The surface this antibody covers is largely helical, with exposed hydrophobic side chains, a few charges, and loops whose backbone is open to hydrogen bonding. It belongs to a VapC family toxin from a type II toxin-antitoxin system of Thermodesulfobacteriota.

Target sequence: MSCLLDTHALLWTLFDPSRLGTKATDCIQNPDVTVSVSIVSLWEISLKYATGKLELSGVVPDDFPAIVRQSGFELLPIDACDAATFHHLPRMEHKDPFDRLIIWQAISHKLTLISHDSAFAAYRKLGLKVLW

Starting antibody Fv: VH: DVQLQESGPSLVKPSQTLSLTCSVTGDSHRNFLFSWIRKFPGNRLEYMGYVNSSGRRGYNPSLKSRISITRDTSKNQYYLDLNSVTTEDTATYYCANLPKPYWGQGTLVTVSA VL: DIVLTQSPATLSVTPGNSVSLSCRASQSVENELHWYQQKSHESPRLLIKFISTLVSGIPSRFSGSGSGTDFTLSINSVETEDFGMYFCQQSFSPPMTFGGGTKLEIK

This is the structural model for those sequences.
Amino acid sequence: MSCLLDTHALLWTLFDPSRLGTKATDCIQNPDVTVSVSIVSLWEISLKYATGKLELSGVVPDDFPAIVRQSGFELLPIDACDAATFHHLPRMEHKDPFDRLIIWQAISHKLTLISHDSAFAAYRKLGLKVLW
Amino acid sequence: DVQLQESGPSLVKPSQTLSLTCSVTGDSHRNFLFSWIRKFPGNRLEYMGYVNSSGRRGYNPSLKSRISITRDTSKNQYYLDLNSVTTEDTATYYCANLPKPYWGQGTLVTVSA
Amino acid sequence: DIVLTQSPATLSVTPGNSVSLSCRASQSVENELHWYQQKSHESPRLLIKFISTLVSGIPSRFSGSGSGTDFTLSINSVETEDFGMYFCQQSFSPPMTFGGGTKLEIK
Repeated sequence: MSCLLDTHALLWTLFDPSRLGTKATDCIQNPDVTVSVSIVSLWEISLKYATGKLELSGVVPDDFPAIVRQSGFELLPIDACDAATFHHLPRMEHKDPFDRLIIWQAISHKLTLISHDSAFAAYRKLGLKVLW
Repeated sequence: DVQLQESGPSLVKPSQTLSLTCSVTGDSHRNFLFSWIRKFPGNRLEYMGYVNSSGRRGYNPSLKSRISITRDTSKNQYYLDLNSVTTEDTATYYCANLPKPYWGQGTLVTVSA
Repeated sequence: DIVLTQSPATLSVTPGNSVSLSCRASQSVENELHWYQQKSHESPRLLIKFISTLVSGIPSRFSGSGSGTDFTLSINSVETEDFGMYFCQQSFSPPMTFGGGTKLEIK
């Protein structure tokens, strides 16, 4: 099984794992599961840190590629196909662009998305698998 | 701030299990990635493995059949078990909290009959 | 595993002179190359992260450069406190690996 963390799941995994759901925790702890982190999440973290909307203690966004890899996670880049085909993802109310791109990566790469956001359930009909 | 200290036996016999403890004091440790690293005679460093804050563990493939890294968050302690040691496992063992990093002072473990 | 080859193995220098230490990776580590110093009877100390970012509290006479597979640690005007071992370390591809080290010693 291969999983993709959304940005909040990544931050909770690293800094407050008690907030993770039981199934999410079991998935993340299992060394036989490939757990990926999108570079979109790194961009979101860097942007929110620069604008003051996210505070980090003891680390800066520059550290995250190393933290992710050292934590046993893989970084998932945005390939040209993901970028070009994004228009196939229907626009729905109340979705920010970071979430939408992460959802599209999960669908396109057949990854199970680890997310607490109940709004993502609408994408299950498009092939999204969500776990918490 | 955060202090790490290794503890355990300084002498272990071949074929036995080497067991070490890393004790963490200071500020909160729940958001840290903990690793074990060893330095051999002759100054070669080897990354042994980690346990992250979510409990995911990973080991250097050269050690994967012999190594276990575990934690007890209620005691702020992290553990290394290395099975079936030989004299080639003689090294100074460090725990570290990356990516900061904080390092322990290191503990020399000699494997000798 | 990514092999990091450091050269020279030993570098003798008179205090006040400048030196450069080489680290070569067996494959690209992008920018995830870091430098540690270790003096006798001490734990390793991170000097530089991500090729060229000087860690807070490290003297400005230390600098790093390079890209991809070839990296250099430079020490401008070496001081007596700088003698010891220097290691490069990559965090790009698990397992994390260290170079074999360069010993900086007084000439």

All structures and outcomes here come from computed predictions, not from measurements. Numbering runs sequentially along each chain instead of following an antibody scheme.

## Heavy-chain Ser53 and Arg56

What happens to binding with isoleucine in place of heavy-chain Ser53 and methionine in place of heavy-chain Arg56?

Result: Predicted binding gets far weaker, and the starting design remains the current lead. In CDR-H2, Ser53 hydrogen-bonds to the backbone of target Thr13 and Leu14, and Arg56 to that of target Ile28, Asn30, Val33 and Gly72. Neither new side chain can make such bonds, a plausible cause, though the variant cannot be reliably placed on the target.

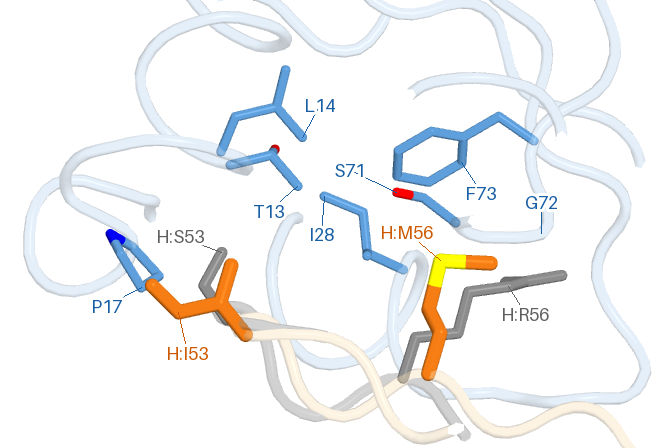
Heavy-chain Ile53 and Met56 (orange) replace serine and arginine (gray), with target residues including Thr13, Ile28 and Phe73 in blue. These views use one predicted model apiece and draw its polar contacts as dashes; some don't hold up in repeat predictions, and the text doesn't count them.

## Heavy-chain Asn31 and Leu98

What do phenylalanine in place of heavy-chain Asn31 and tyrosine in place of heavy-chain Leu98 do to affinity?

Result: They leave predicted affinity about the same, and neither is kept. In CDR-H1, Asn31 has no steady contact, and phenylalanine only grazes target Leu14. In CDR-H3, leucine and tyrosine both just brush target Gln70. The rings apparently find little to grip.

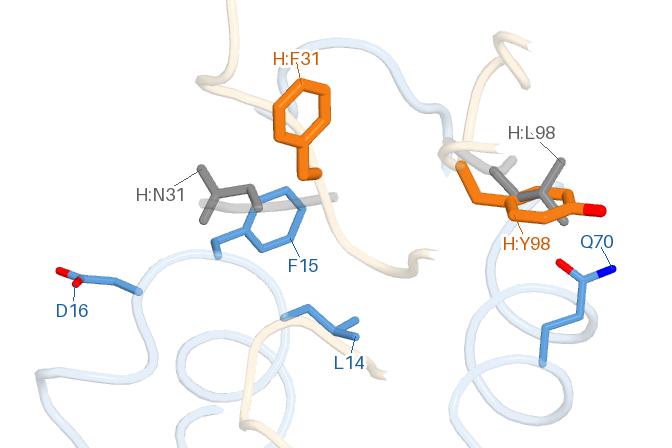
Heavy-chain Phe31 and Tyr98 replace asparagine and leucine, with target Leu14 and Gln70.

## Light-chain Phe92

What happens to affinity when lysine is introduced in place of light-chain Phe92?

Result: Predicted affinity falls, so phenylalanine stays. This CDR-L3 ring rests against target Arg69. Lysine preserves a backbone hydrogen bond to that arginine but trades the packing for a nearby positive charge, which probably repels it.

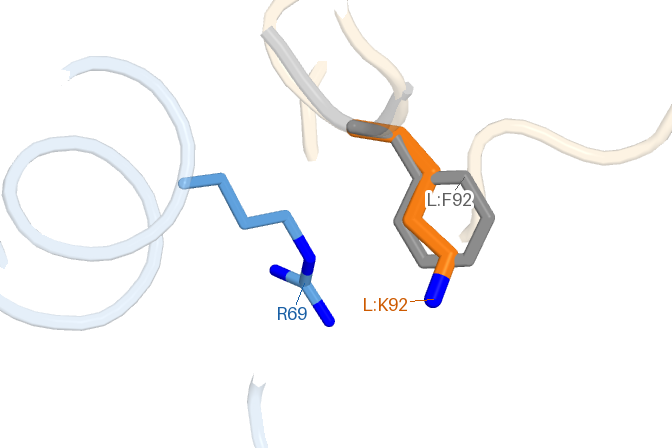
Light-chain Lys92 replaces phenylalanine beside target Arg69.

## Heavy-chain Ser54 and Arg56

Do threonine in place of heavy-chain Ser54 and histidine in place of heavy-chain Arg56 improve recognition of the target?

Result: No, predicted recognition worsens sharply, and both are dropped. There is no dependable model of this complex. Threonine could in principle retain Ser54's backbone bond to target Gln29, while histidine seems too short for arginine's hydrogen bonds, but the two effects are not separated.

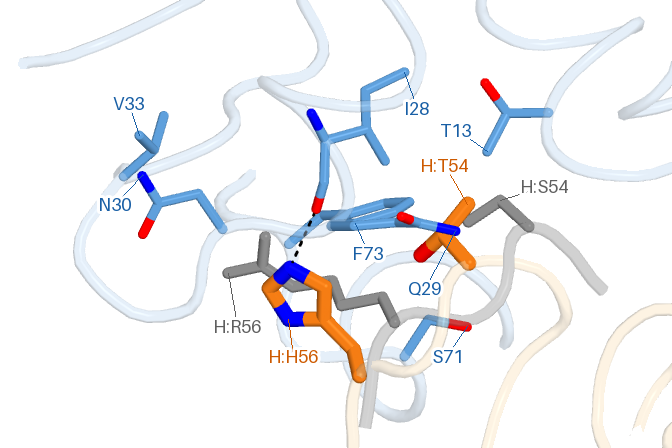
Heavy-chain Thr54 and His56 replace serine and arginine, with target Ile28, Gln29 and Phe73.

## Heavy-chain Ser53

Is binding lower or higher with leucine in place of heavy-chain Ser53?

Result: Neither; predicted binding is essentially the same, and the current lead stands. Leucine gives up serine's bonds to the backbone of target Thr13 and Leu14, and lies against target Phe15 as well as Pro17. Hydrophobic contact seems to repay the lost bonds.

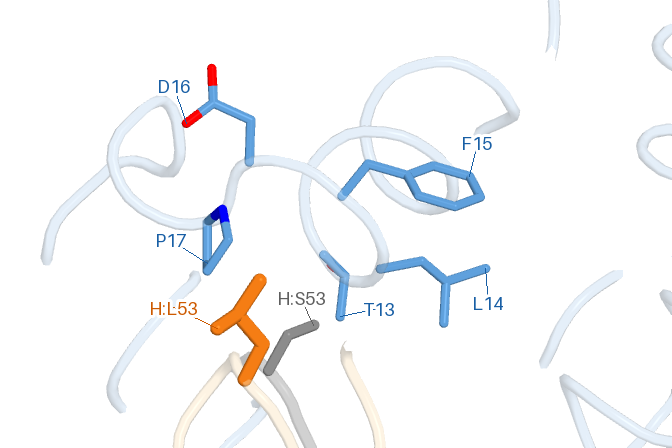
Heavy-chain Leu53 replaces serine near target Leu14, Phe15 and Pro17.

## Heavy-chain Pro99 and light-chain Phe92

How do aspartate in place of heavy-chain Pro99 and leucine in place of light-chain Phe92 affect affinity?

Result: Predicted affinity decreases greatly, and the pair is discarded. The CDR-H3 proline sits against target Val59 and Ile67, where aspartate finds no lasting contact. Leucine still meets target Arg69 but loses the backbone hydrogen bond. A charge facing a hydrophobic patch is probably costly, though either mutation may contribute.

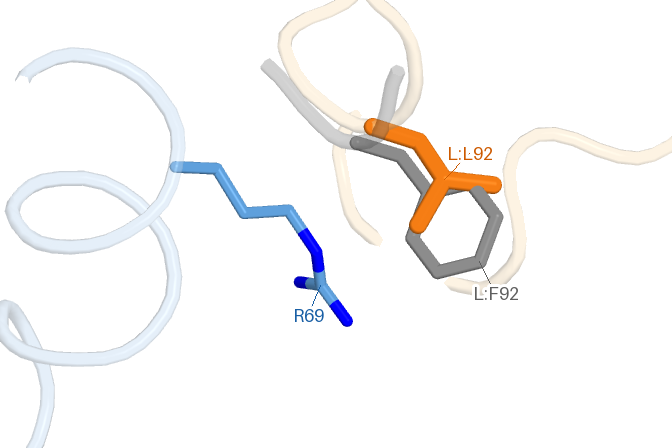
Light-chain Leu92 replaces phenylalanine beside target Arg69.

## Light-chain Pro94

What happens to binding if we go with glutamine in place of light-chain Pro94?

Result: Predicted binding improves, making this variant the current lead. Proline hardly reaches target Arg69, whereas glutamine extends from CDR-L3 to hydrogen-bond with the backbone of target Arg69 and Gln70. Light-chain Glu32 also gains packing against Arg69. These gains appear to outweigh a lost bond between heavy-chain Tyr50 and target Ser71.

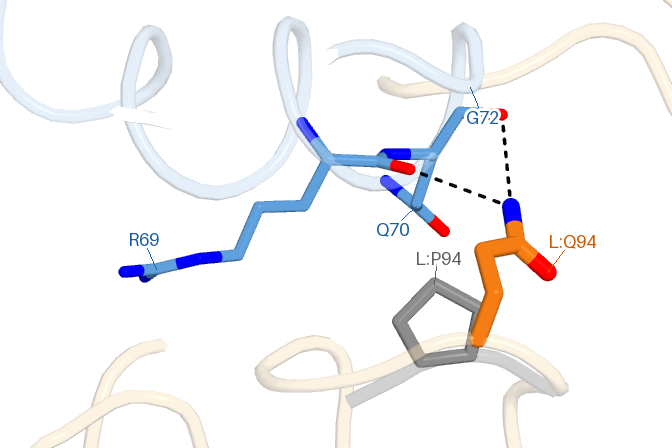
Light-chain Gln94 replaces proline near target Arg69, Gln70 and Gly72.

## Heavy-chain Arg56 and Leu98

What do phenylalanine in place of heavy-chain Arg56 and asparagine in place of heavy-chain Leu98 do to affinity?

Result: They reduce predicted affinity severely and are not kept. No trustworthy binding arrangement emerges. Leu98 only skims target Gln70, so suspicion falls on losing Arg56: a phenyl ring might still meet target Phe73, but it cannot donate hydrogen bonds.

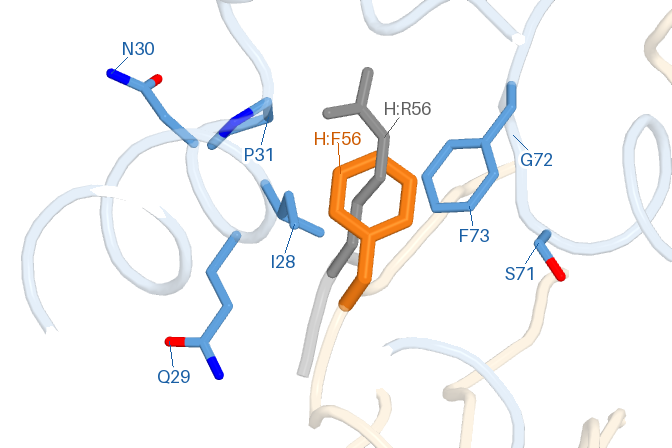
Heavy-chain Phe56 replaces arginine, with target Ile28, Asn30 and Phe73.

## Heavy-chain Pro99

What happens to affinity when leucine is introduced in place of heavy-chain Pro99?

Result: Predicted affinity holds steady, and proline stays. Packing shifts from target Val59 and Ile67 to Ala66, Ile67 and Gln70, while light-chain Gln94 loses its bond to target Arg69. The site seems to accept another nonpolar residue without rewarding it.

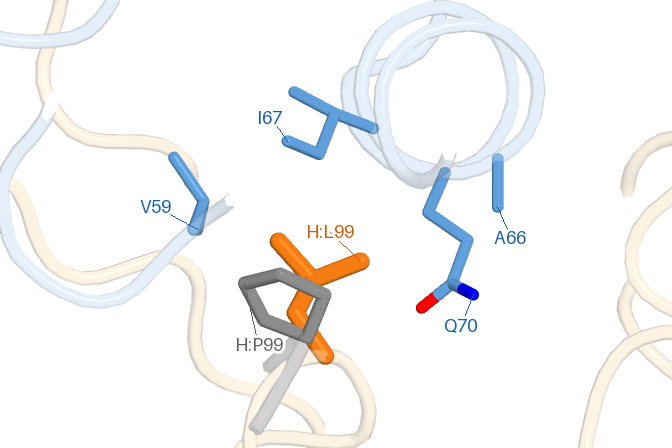
Heavy-chain Leu99 replaces proline among target Val59, Ala66, Ile67 and Gln70.

## Light-chain Glu32

Does serine in place of light-chain Glu32 improve recognition?

Result: No, predicted recognition worsens, so the current lead stands. The CDR-L1 glutamate lies against target Pro65 and forms a salt bridge with target Arg69, which serine scarcely reaches. Light-chain Glu30 picks up that bridge, but light-chain Lys49 loses its own to target Asp63. Lost packing may therefore matter as much as charge.

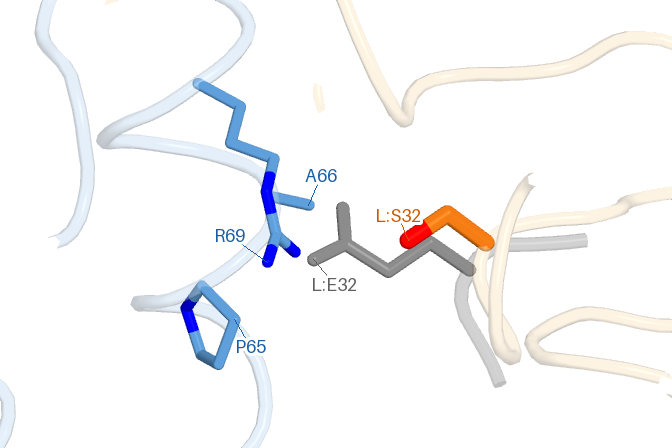
Light-chain Ser32 replaces glutamate near target Pro65, Ala66 and Arg69.

## Heavy-chain Ser54 and light-chain Ser91

Is binding lower or higher with isoleucine in place of heavy-chain Ser54 and leucine in place of light-chain Ser91?

Result: Predicted binding is higher, and both join the current lead. Isoleucine keeps the backbone bond to target Gln29 and nestles among target Thr13, Pro17, Leu20, Thr25 and Ile28, a largely nonpolar patch. Leucine retains contact with target Ala66 and adds a backbone bond to target Gln70. Filling the patch is an appealing explanation, but neither mutation is tested alone.

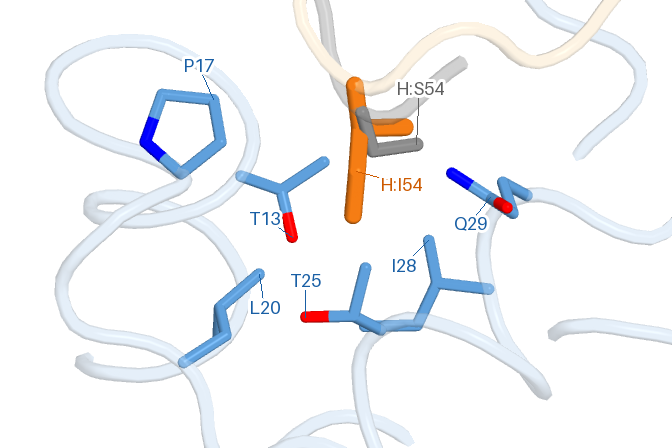
Heavy-chain Ile54 replaces serine among target Pro17, Leu20, Ile28 and Gln29.

## Light-chain Leu91 and Phe92

How do valine in place of light-chain Leu91 and serine in place of light-chain Phe92 affect affinity?

Result: Predicted affinity decreases, and neither is retained. Valine touches target Gln70 but leaves Ala66, and serine loses most of the ring's contact with target Arg69. Backbone bonds from light-chain positions 91, 93 and 96 to Gln70 also disappear, suggesting that smaller side chains loosen the loop's fit.

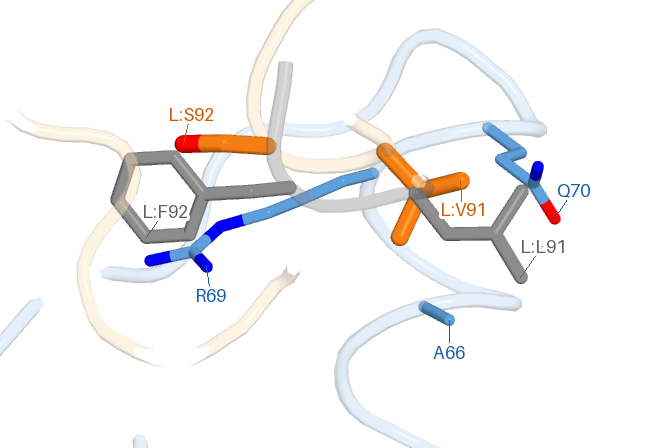
Light-chain Val91 and Ser92 replace leucine and phenylalanine near target Ala66, Arg69 and Gln70.

## Heavy-chain Asn52 and light-chain Phe92

What happens to binding with leucine in place of heavy-chain Asn52 and tryptophan in place of light-chain Phe92?

Result: Predicted binding improves, and both are carried forward. Leucine settles against target Ser71 and Phe73, which asparagine only brushes in the current lead. Tryptophan keeps the contact with target Arg69 and offers a broader ring, well suited to a positive charge. Either or both could explain the gain.

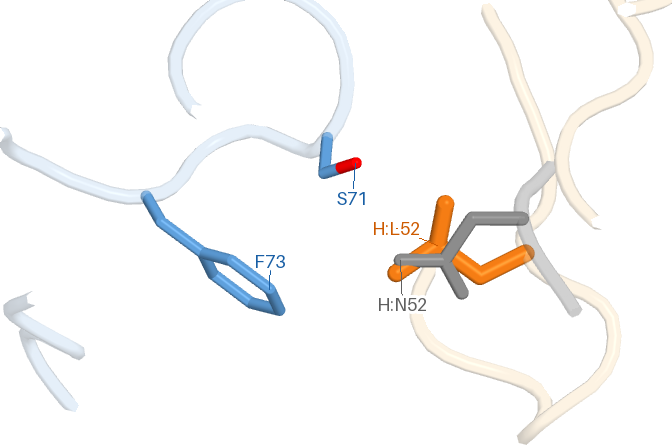
Heavy-chain Leu52 replaces asparagine beside target Ser71 and Phe73.

## Heavy-chain Ser53 and light-chain Glu32

What do leucines in place of heavy-chain Ser53 and light-chain Glu32 do to affinity?

Result: They raise predicted affinity and enter the current lead. Ser53 has by now lost its hydrogen bonds, so leucine may gain contact with target Phe15 and Pro17 more cheaply than before. Light-chain Leu32 gives up the salt bridge to target Arg69 but, unlike serine, stays against target Pro65. That bridge appears dispensable here, although the credit cannot be divided.

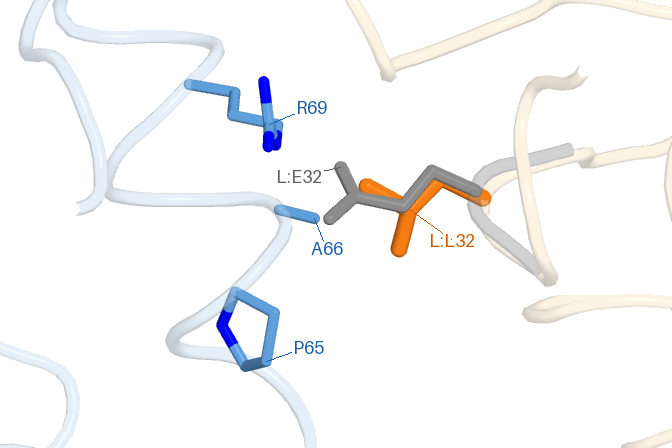
Light-chain Leu32 replaces glutamate near target Pro65, Ala66 and Arg69.

## Heavy-chain Arg30 and light-chain Gln94

What happens to affinity with serine in place of heavy-chain Arg30 and leucine in place of light-chain Gln94?

Result: Predicted affinity holds steady, and neither is adopted. In CDR-H1, serine preserves arginine's hydrogen bond to target Ser57. Leucine loses glutamine's bond to the backbone of target Gln70. Given glutamine's earlier benefit, the contacts do not explain this tolerance.

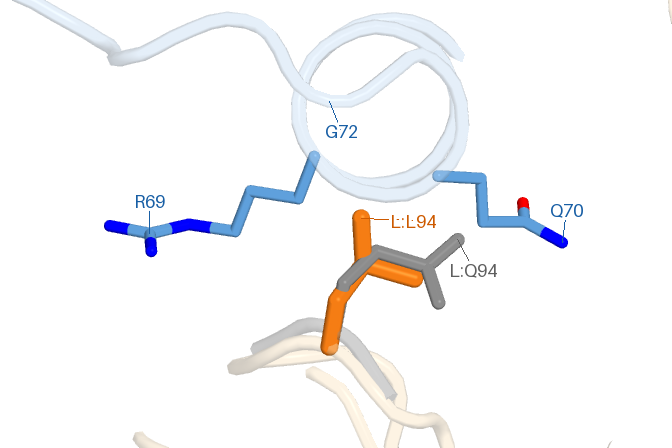
Light-chain Leu94 replaces glutamine near target Arg69, Gln70 and Gly72.

## Light-chain Phe50

Does asparagine in place of light-chain Phe50 improve recognition?

Result: No; predicted recognition is about the same, so phenylalanine stays. The CDR-L2 ring covers target Asp62, Asp63 and Ala66, while asparagine merely grazes Asp62. Perhaps a hydrophobic ring earns little on so acidic a surface.

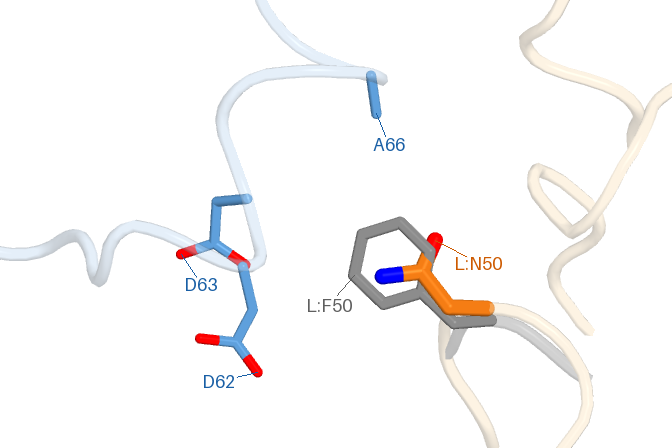
Light-chain Asn50 replaces phenylalanine near target Asp62, Asp63 and Ala66.

## What this target wants

The best design overall: VH: DVQLQESGPSLVKPSQTLSLTCSVTGDSHRNFLFSWIRKFPGNRLEYMGYVLLIGRRGYNPSLKSRISITRDTSKNQYYLDLNSVTTEDTATYYCANLPKPYWGQGTLVTVSA VL: DIVLTQSPATLSVTPGNSVSLSCRASQSVENLLHWYQQKSHESPRLLIKFISTLVSGIPSRFSGSGSGTDFTLSINSVETEDFGMYFCQQLWSQPMTFGGGTKLEIK

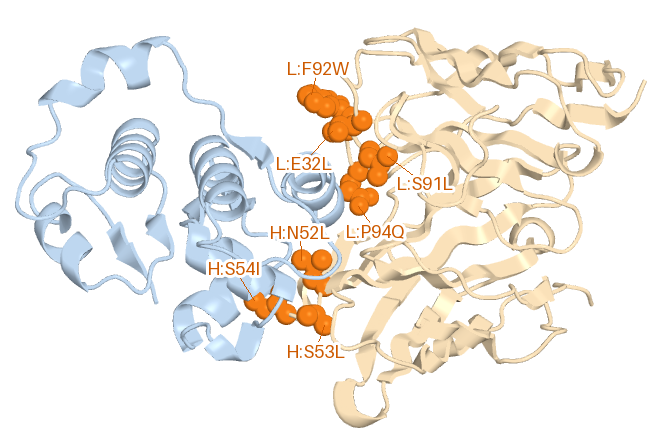
The final complex, with the target pale blue, the binder pale orange and mutated side chains as orange spheres.

This design carries heavy-chain Leu52, Leu53 and Ile54 with light-chain Leu32, Leu91, Trp92 and Gln94. Its interface is confidently modelled, and it is predicted to bind far better than the start.

On the heavy chain, the predictions favor aliphatic side chains at 52 to 54, covering target Phe15, Pro17, Ile28 and Phe73. Beside them, they favor arginine at 56 to bond with the target's backbone. Every variant replacing it fares far worse, though each carries a second mutation.

On the light chain, they favor an aromatic ring at 92 against target Arg69, leucine at 91 against target Ala66 and Gln70, and enough bulk at 32 to reach target Pro65. Glutamine outperforms proline at light-chain 94, though its hydrogen bond seems optional, as does the ring at light-chain 50.

Most of this evidence comes from paired mutations. With that caution, the predictions argue against lysine at light-chain 92, serine at light-chain 32 or 92, and aspartate at heavy-chain 99, where proline and leucine serve about equally well.